# Minibinder substitutions against an Acidobacteriota STAS/SEC14 domain-containing protein

Target sequence: MTAGGSSSGKSLDDRLHFIKHKGHAVYLIDFSHCTAKEMLLLLDLVRADVARHAPGSVLTLADFTGAHVDKAVATKIKQVLTLDRPYVKRSAWVGTEGLPHVFYENFKSFSQRDFPTFKTREEAMDWLAAE

Starting binder sequence: PPYPKTLAQFEARIERLLQFLLANGLDDRDEEEYLANATPEQRAAYAEAKRVLADYWRYAMEELGQ

This is the structural model for those sequences.
């Protein structure tokens, strides 16, 4: 859950798990400092994890800090966001300073979803847990 | 091919349709710009994708929302 990727010693369980926050389960998706190859792997796992839950039930927090998002990754993100849509209640993103604005806007329009951005994970989790 | 009847069949159909549309110019254009320049094949694939996606999202909510 730190700033490093899997090359920094993080396991898949460190990157993908639920956090309990103010009585809500928030699914952390820690893309921080991932290479493009790591991103593609994680995206497949995210898709599988989210689909196991009841429709409209999942709160997600995605952290893109230092993540390498090339065209292949961006395409995969669009596919996963579209297929996850029935299961996700709300999504919040952090670490998006390095994400081209065009990619961010395309992710929203392509998936017909919204992804408010926040400066910190704590702010994002507070928003996800709000009534 | 027969119209999807299971969640897995919906997901497989959507994945292939999205791959086609993204490879053919939808990935960095909005819907209106894409359709303005679309070939008949591209327009047909887009129309099918919209229909299948709407059915998929409804199916997932109805079958999995219990």
């Amino acid at each position: 859950m730190t700033a490093g990727g899997s090359s920094s010693g993080k396991s898949l369980d460190d990157r993908l798990h639920f956090i309990k926050h103010k009585g809500h389960a928030v699914y952390l998706i820690d893309f921080s400092h991932c290479t493009a190859k790591e991103m593609l792997l994680l995206l497949d796992l995210v898709r599988a994890d989210v689909a196991r839950h009841a429709p409209g039930s999942v709160l997600t927090l995605a952290d893109f800090t230092g993540a390498h998002v090339d065209k292949a990754v961006a395409t995969k993100i669009k596919q996963v966001l579209t297929l996850d849509r029935p299961y996700v209640k709300r999504s919040a993103w952090v670490g998006t300073e390095g994400l081209p604005h065009v990619f961010y806007e395309n992710f929203k329009s392509f998936s017909q979803r919204d992804f408010p951005t926040f400066k910190t994970r704590e702010e994002a989790m507070d928003w996800l847990a709000a009534e | 091919p027969p119209y999807p009847k299971t969640l897995a069949q919906f997901e497989a159909r959507i994945e292939r349709l999205l791959q086609f549309l993204l490879a053919n110019g939808l990935d960095d254009r909005d819907e209106e710009e894409y359709l303005a320049n679309a070939t008949p094949e591209q327009r047909a694939a887009y129309a099918e994708a919209k229909r299948v996606l709407a059915d998929y999202w409804r199916y997932a909510m109805e079958e999995l929302g219990q």

All structures and binding changes described here were computed, and none was confirmed by measurement.

## 1. Ala60Val

Ala60Val was predicted to bind more tightly than the starting design and was carried forward. Both side chains, in binder helix 3, rested against target Pro86, and the larger valine probably covered its ring better. Elsewhere, binder Trp57 lost a hydrogen bond to the backbone of target Thr82, and binder Met61 and Leu64 left target Pro55 and Tyr87, respectively.

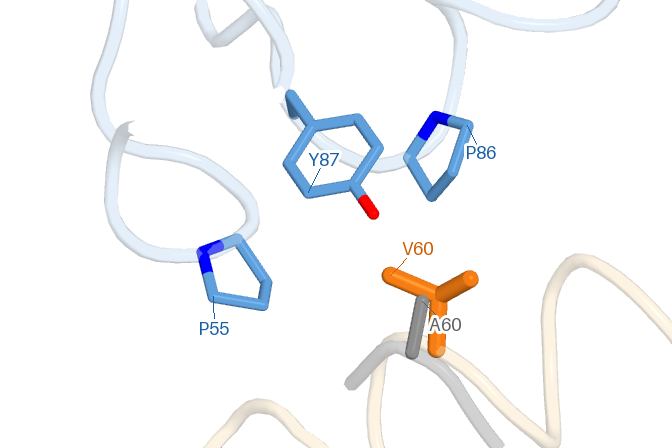
Ala60Val, with the old side chain gray, the new one orange, and target Pro55, Pro86 and Tyr87 blue. The close-ups each come from a single predicted structure, whose polar contacts are dashed; only those that persist from model to model count as bonds in the text.

## 2. Asp27Ala

Asp27Ala left predicted binding about level with the best design so far and was not kept. This loop residue gave up its salt bridge, packing and backbone hydrogen bond with target Lys78, but retained a backbone hydrogen bond with target Asn106. The carboxylate therefore seemed dispensable.

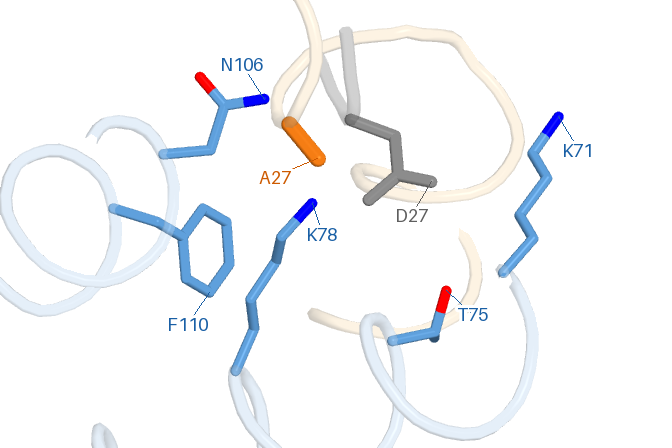
Asp27Ala with target Lys71, Thr75, Lys78, Asn106 and Phe110.

## 3. Glu15Asp

Predicted binding was essentially unchanged by Glu15Asp, so glutamate stayed. Either acid reached from helix 1 to form a salt bridge with target Arg47, suggesting some latitude in side-chain length. Binder Trp57 also regained its hydrogen bond to target Thr82.

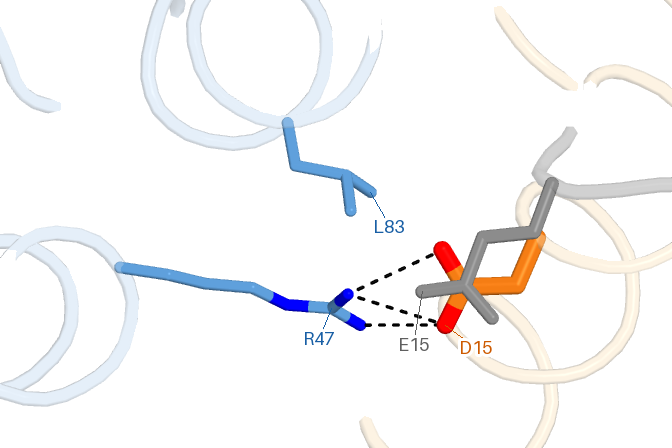
Glu15Asp with target Arg47 and Leu83.

## 4. Asp27Pro

The Asp27Pro mutant was predicted to bind more weakly and was set aside. Aspartate had engaged target Lys78 and Asn106, whereas proline made no lasting contact. Since alanine was tolerated, the likely cause was proline's constrained backbone, which also lacks an amide hydrogen.

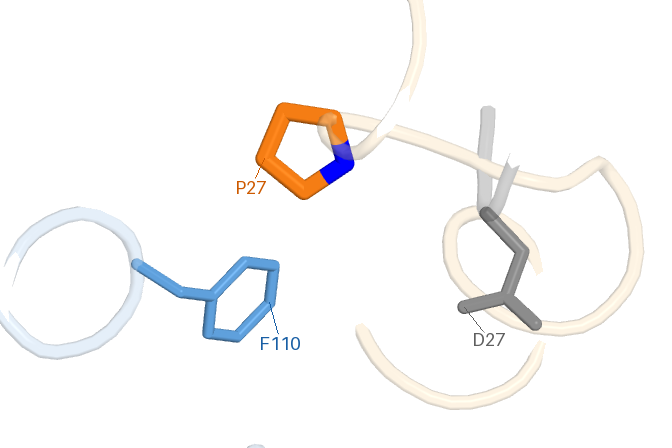
Asp27Pro with target Phe110, the old binder superimposed on the new pose.

## 5. Tyr56Met

Tyr56Met was predicted to bind far more weakly and was dropped. The helix 3 tyrosine had lain against target Pro86, but the mutant could not be placed reliably on the target. Aromatic rings stack well on proline, and flexible methionine may have been unable to replace that flat surface.

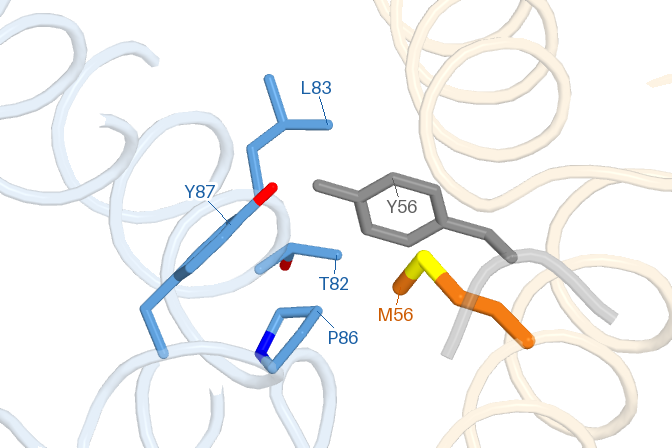
Tyr56Met with target Thr82, Leu83, Pro86 and Tyr87.

## 6. Asp27Tyr

With Asp27Tyr, the design was predicted to bind more weakly, so aspartate remained. Tyrosine touched target Lys71 and Lys78 and preserved the backbone hydrogen bond with Lys78, but lost the salt bridge and the bond with target Asn106. Proline had also lost the Asn106 bond while alanine had kept it, suggesting that loop geometry mattered more than charge.

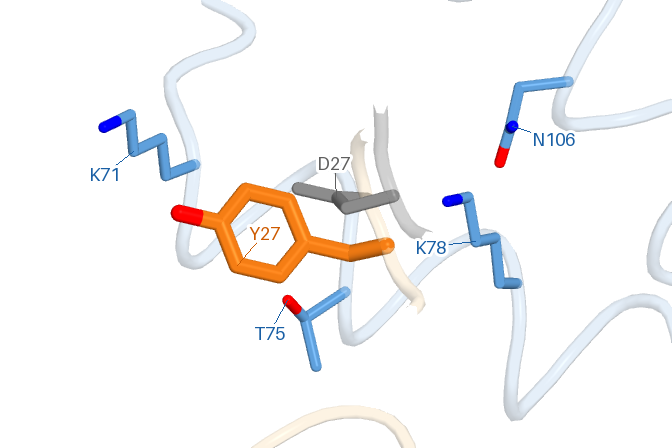
Asp27Tyr with target Lys71, Thr75, Lys78 and Asn106.

## 7. Gln19Met

Gln19Met made little difference to predicted binding and was not adopted. The helix 1 glutamine only grazed target Gln79, and methionine similarly skimmed Thr75 and Gln79. The position was probably too peripheral to bury a hydrophobic side chain.

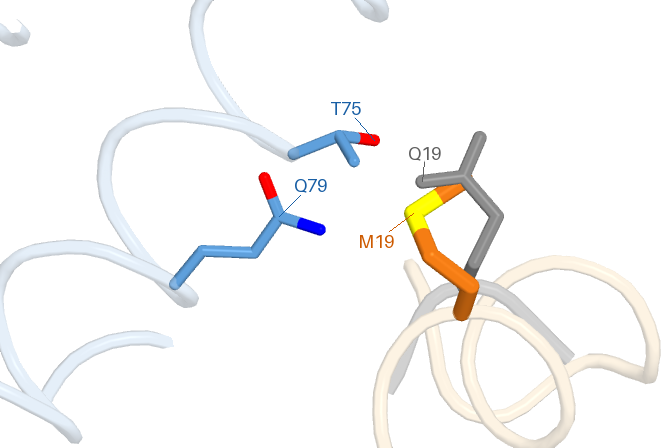
Gln19Met with target Thr75 and Gln79.

## 8. Tyr56Ile

Tyr56Ile was predicted to bind much more weakly, and tyrosine was retained. The ring that had met target Pro86 was gone, and the mutant's binding position was uncertain. Together with the methionine result, this suggested that hydrophobicity alone was insufficient here.

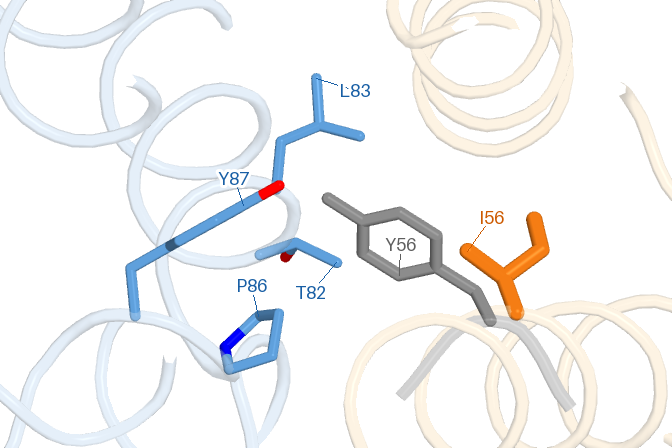
Tyr56Ile superimposed on the earlier design's pose, with target Thr82, Leu83, Pro86 and Tyr87.

## 9. Arg29Glu

Arg29Glu was predicted to bind more tightly and joined Val60 in the best design so far. Neither side chain at this loop position consistently touched the target, so contacts did not explain the gain. Longer-range attraction to the target lysines near the loop was one possibility.

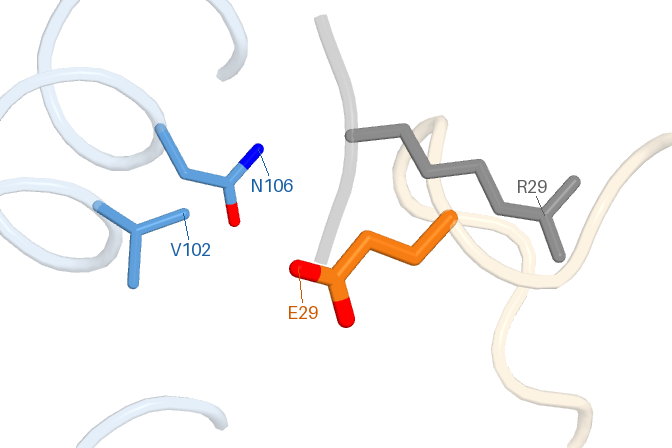
Arg29Glu with target Val102 and Asn106.

## 10. Leu53Glu

The design carrying Leu53Glu was predicted to bind more weakly and was set aside. Leucine in helix 3 had brushed target Thr82, while glutamate found no stable partner. An unpaired charge at the interface edge may have been costly in this pose.

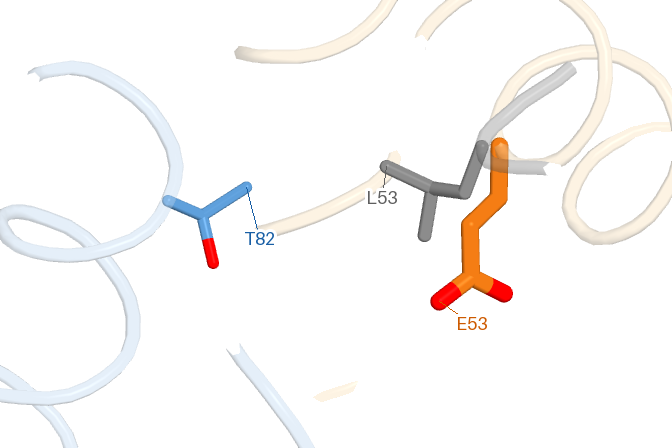
Leu53Glu with target Thr82.

## 11. Leu22Phe

Leu22Phe was predicted to bind about as tightly as the best design so far, which stood. The helix 1 leucine had nestled among target Thr75, Lys78, Gln79 and Phe110, whereas phenylalanine met only Thr75 and Phe110. A new salt bridge from binder Asp28 to target Lys78 may have offset the loss.

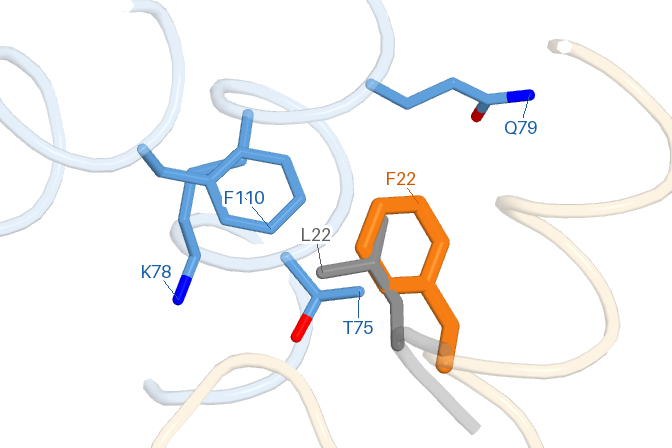
Leu22Phe with target Thr75, Lys78, Gln79 and Phe110.

## 12. Leu22Phe/Leu53Glu/Trp57Tyr

Leu22Phe/Leu53Glu/Trp57Tyr was predicted to bind more tightly, and all three substitutions were carried forward. The binder shifted on the target. Phe22 kept leucine's contacts except target Gln79, and Glu53 now pressed against target Thr82. In helix 3, Tyr57 lay against target Arg85 and Pro86, whereas tryptophan had met Thr82, Ser111 and Gln112.

Binder Glu11 exchanged a hydrogen bond with target Tyr87 for a salt bridge with Arg47. Binder Leu26 and Asp28 reached target Phe110 and Lys71, respectively, while binder Leu7 lost its packing against target Pro86 and Tyr87.

Alone, Leu22Phe had been neutral and Leu53Glu unfavorable. The smaller ring at position 57 may have allowed a pose that suited them, but Trp57Tyr was never tested separately, so the gain belonged to the combination.

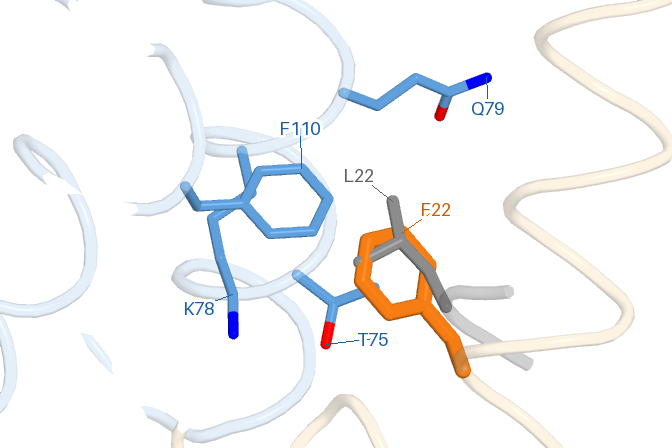
Leu22Phe in the triple mutant, with target Thr75, Lys78, Gln79 and Phe110.

## 13. Leu7Val/Glu15Thr/Leu26His

Leu7Val/Glu15Thr/Leu26His was predicted to bind more weakly and was not kept. Position 7 in helix 1 stayed in marginal contact with target Tyr87. Thr15 lost the salt bridge to target Arg47 and merely brushed Gln79 and Leu83, while His26 in the loop gave up leucine's packing against target Phe110. Either loss could have outweighed the contacts gained elsewhere, but their effects were not separated.

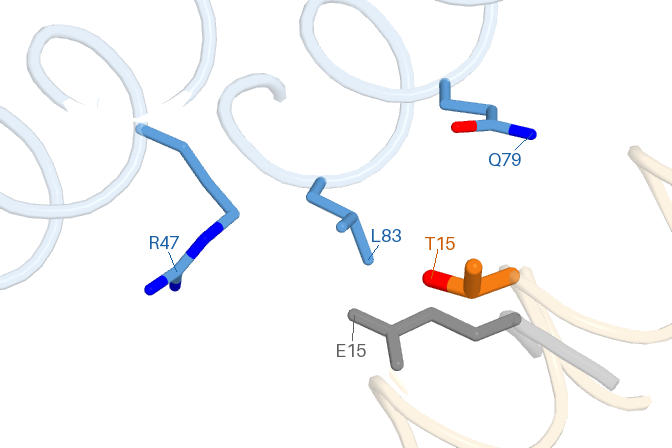
Glu15Thr in the triple mutant, with target Arg47, Gln79 and Leu83.

## 14. Val60Met

With Val60Met, the binder was predicted to bind more weakly, so valine stayed. Both residues contacted target Pro55, Pro86 and Tyr87, leaving the difference unexplained by contacts. Valine had now outranked both alanine and methionine, suggesting a site suited to a compact, branched side chain.

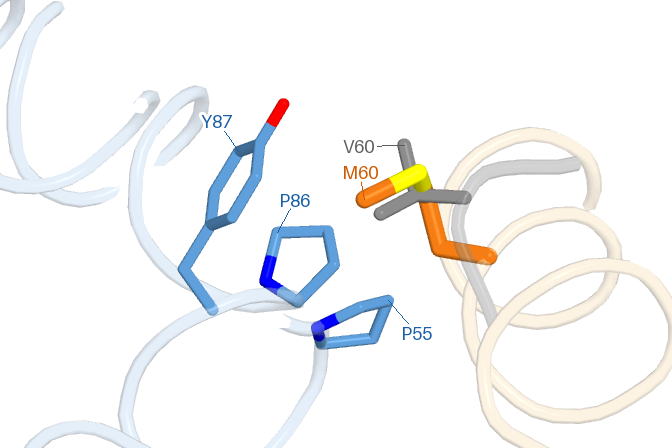
Val60Met with target Pro55, Pro86 and Tyr87.

## 15. Glu11Phe/Glu53Leu/Leu64Ile

Glu11Phe/Glu53Leu/Leu64Ile was predicted to bind far more weakly and was discarded. Phe11 in helix 1 still met target Leu83 but could not form the salt bridge with Arg47. In helix 3, Leu53 loosened the contact with target Thr82, while Ile64 sat more firmly against target Pro55. The binder loop also lost contacts from Leu26 to target Phe110 and from Asp28 to target Lys71. The missing Arg47 salt bridge plausibly contributed, although no mutant isolated it.

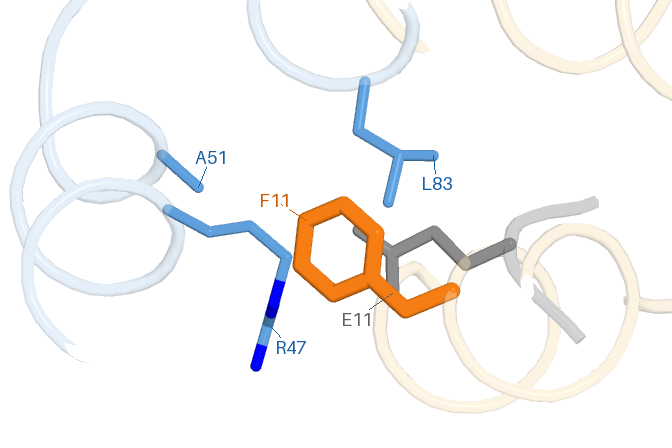
Glu11Phe in the triple mutant, with target Arg47, Ala51 and Leu83.

## 16. Lys50His

No appreciable change in binding was predicted for Lys50His, and lysine remained. In helix 3, lysine had lightly touched target Phe110 and Gln112, and histidine grazed only Gln112. In the binder loop, Asp27 gained contacts as Leu26 and Asp28 lost them, perhaps an even exchange.

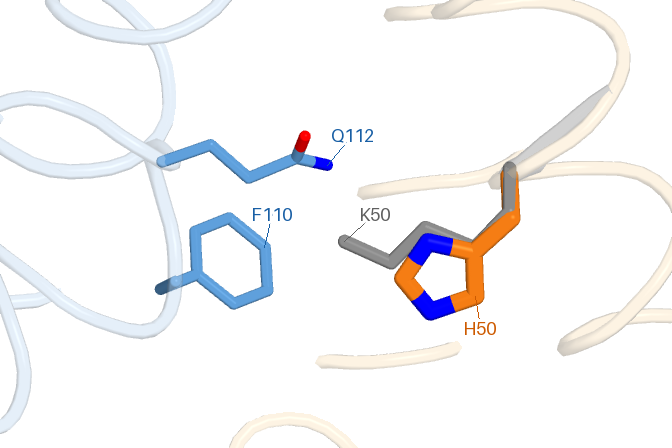
Lys50His with target Phe110 and Gln112.

## 17. Ala49Phe

Ala49Phe was predicted to bind more tightly and was kept. Alanine had made no persistent contact, whereas phenylalanine extended from helix 3 to target Thr82 and Phe110, probably burying additional nonpolar surface. Binder Glu53 also gained a hydrogen bond to target Gln112.

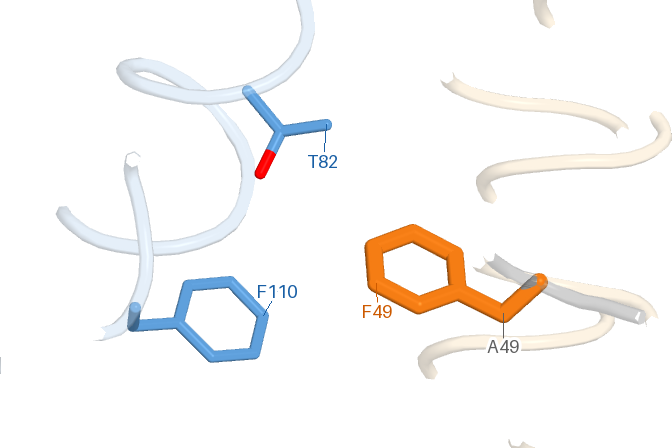
Ala49Phe with target Thr82 and Phe110.

## The resulting design

The best design overall carried Leu22Phe/Arg29Glu/Ala49Phe/Leu53Glu/Trp57Tyr/Ala60Val. It was predicted to bind far more tightly than the starting design, and its interface was modelled with confidence.

Final binder sequence: PPYPKTLAQFEARIERLLQFLFANGLDDEDEEEYLANATPEQRAAYAEFKRVEADYYRYVMEELGQ

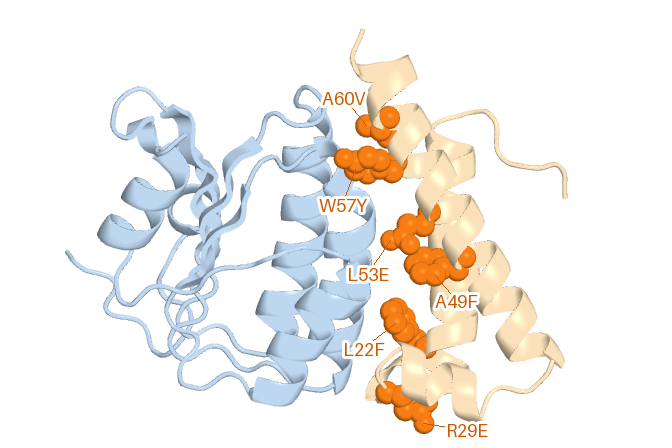
The final complex, with the target pale blue, the binder pale orange, and side chains that differ from the start as orange spheres.

## What this target wants from a binder

Around target Pro86, the predictions favored an aromatic Tyr56 and a compact Val60 on the binder. Around target Phe110, they favored hydrophobic cover from binder Leu18, Phe22, Leu26 and Phe49, of which only Phe49 showed a benefit on its own. Binder Phe22, Glu53 and Tyr57 were favored as a set.

Acidic binder residues faced the target's positive charges: Glu11 and Glu15 paired with target Arg47, and Asp27 and Asp28 with target Lys71. Aspartate served about equally well at binder position 15, and alanine was tolerated at 27. Glutamate was preferred to arginine at 29, despite having no consistent partner.

The predictions argued against methionine or isoleucine at binder position 56, methionine at 60, proline or tyrosine at 27, and Leu53Glu alone. They also disfavored removing either acid facing target Arg47, although that evidence came only from combined substitutions.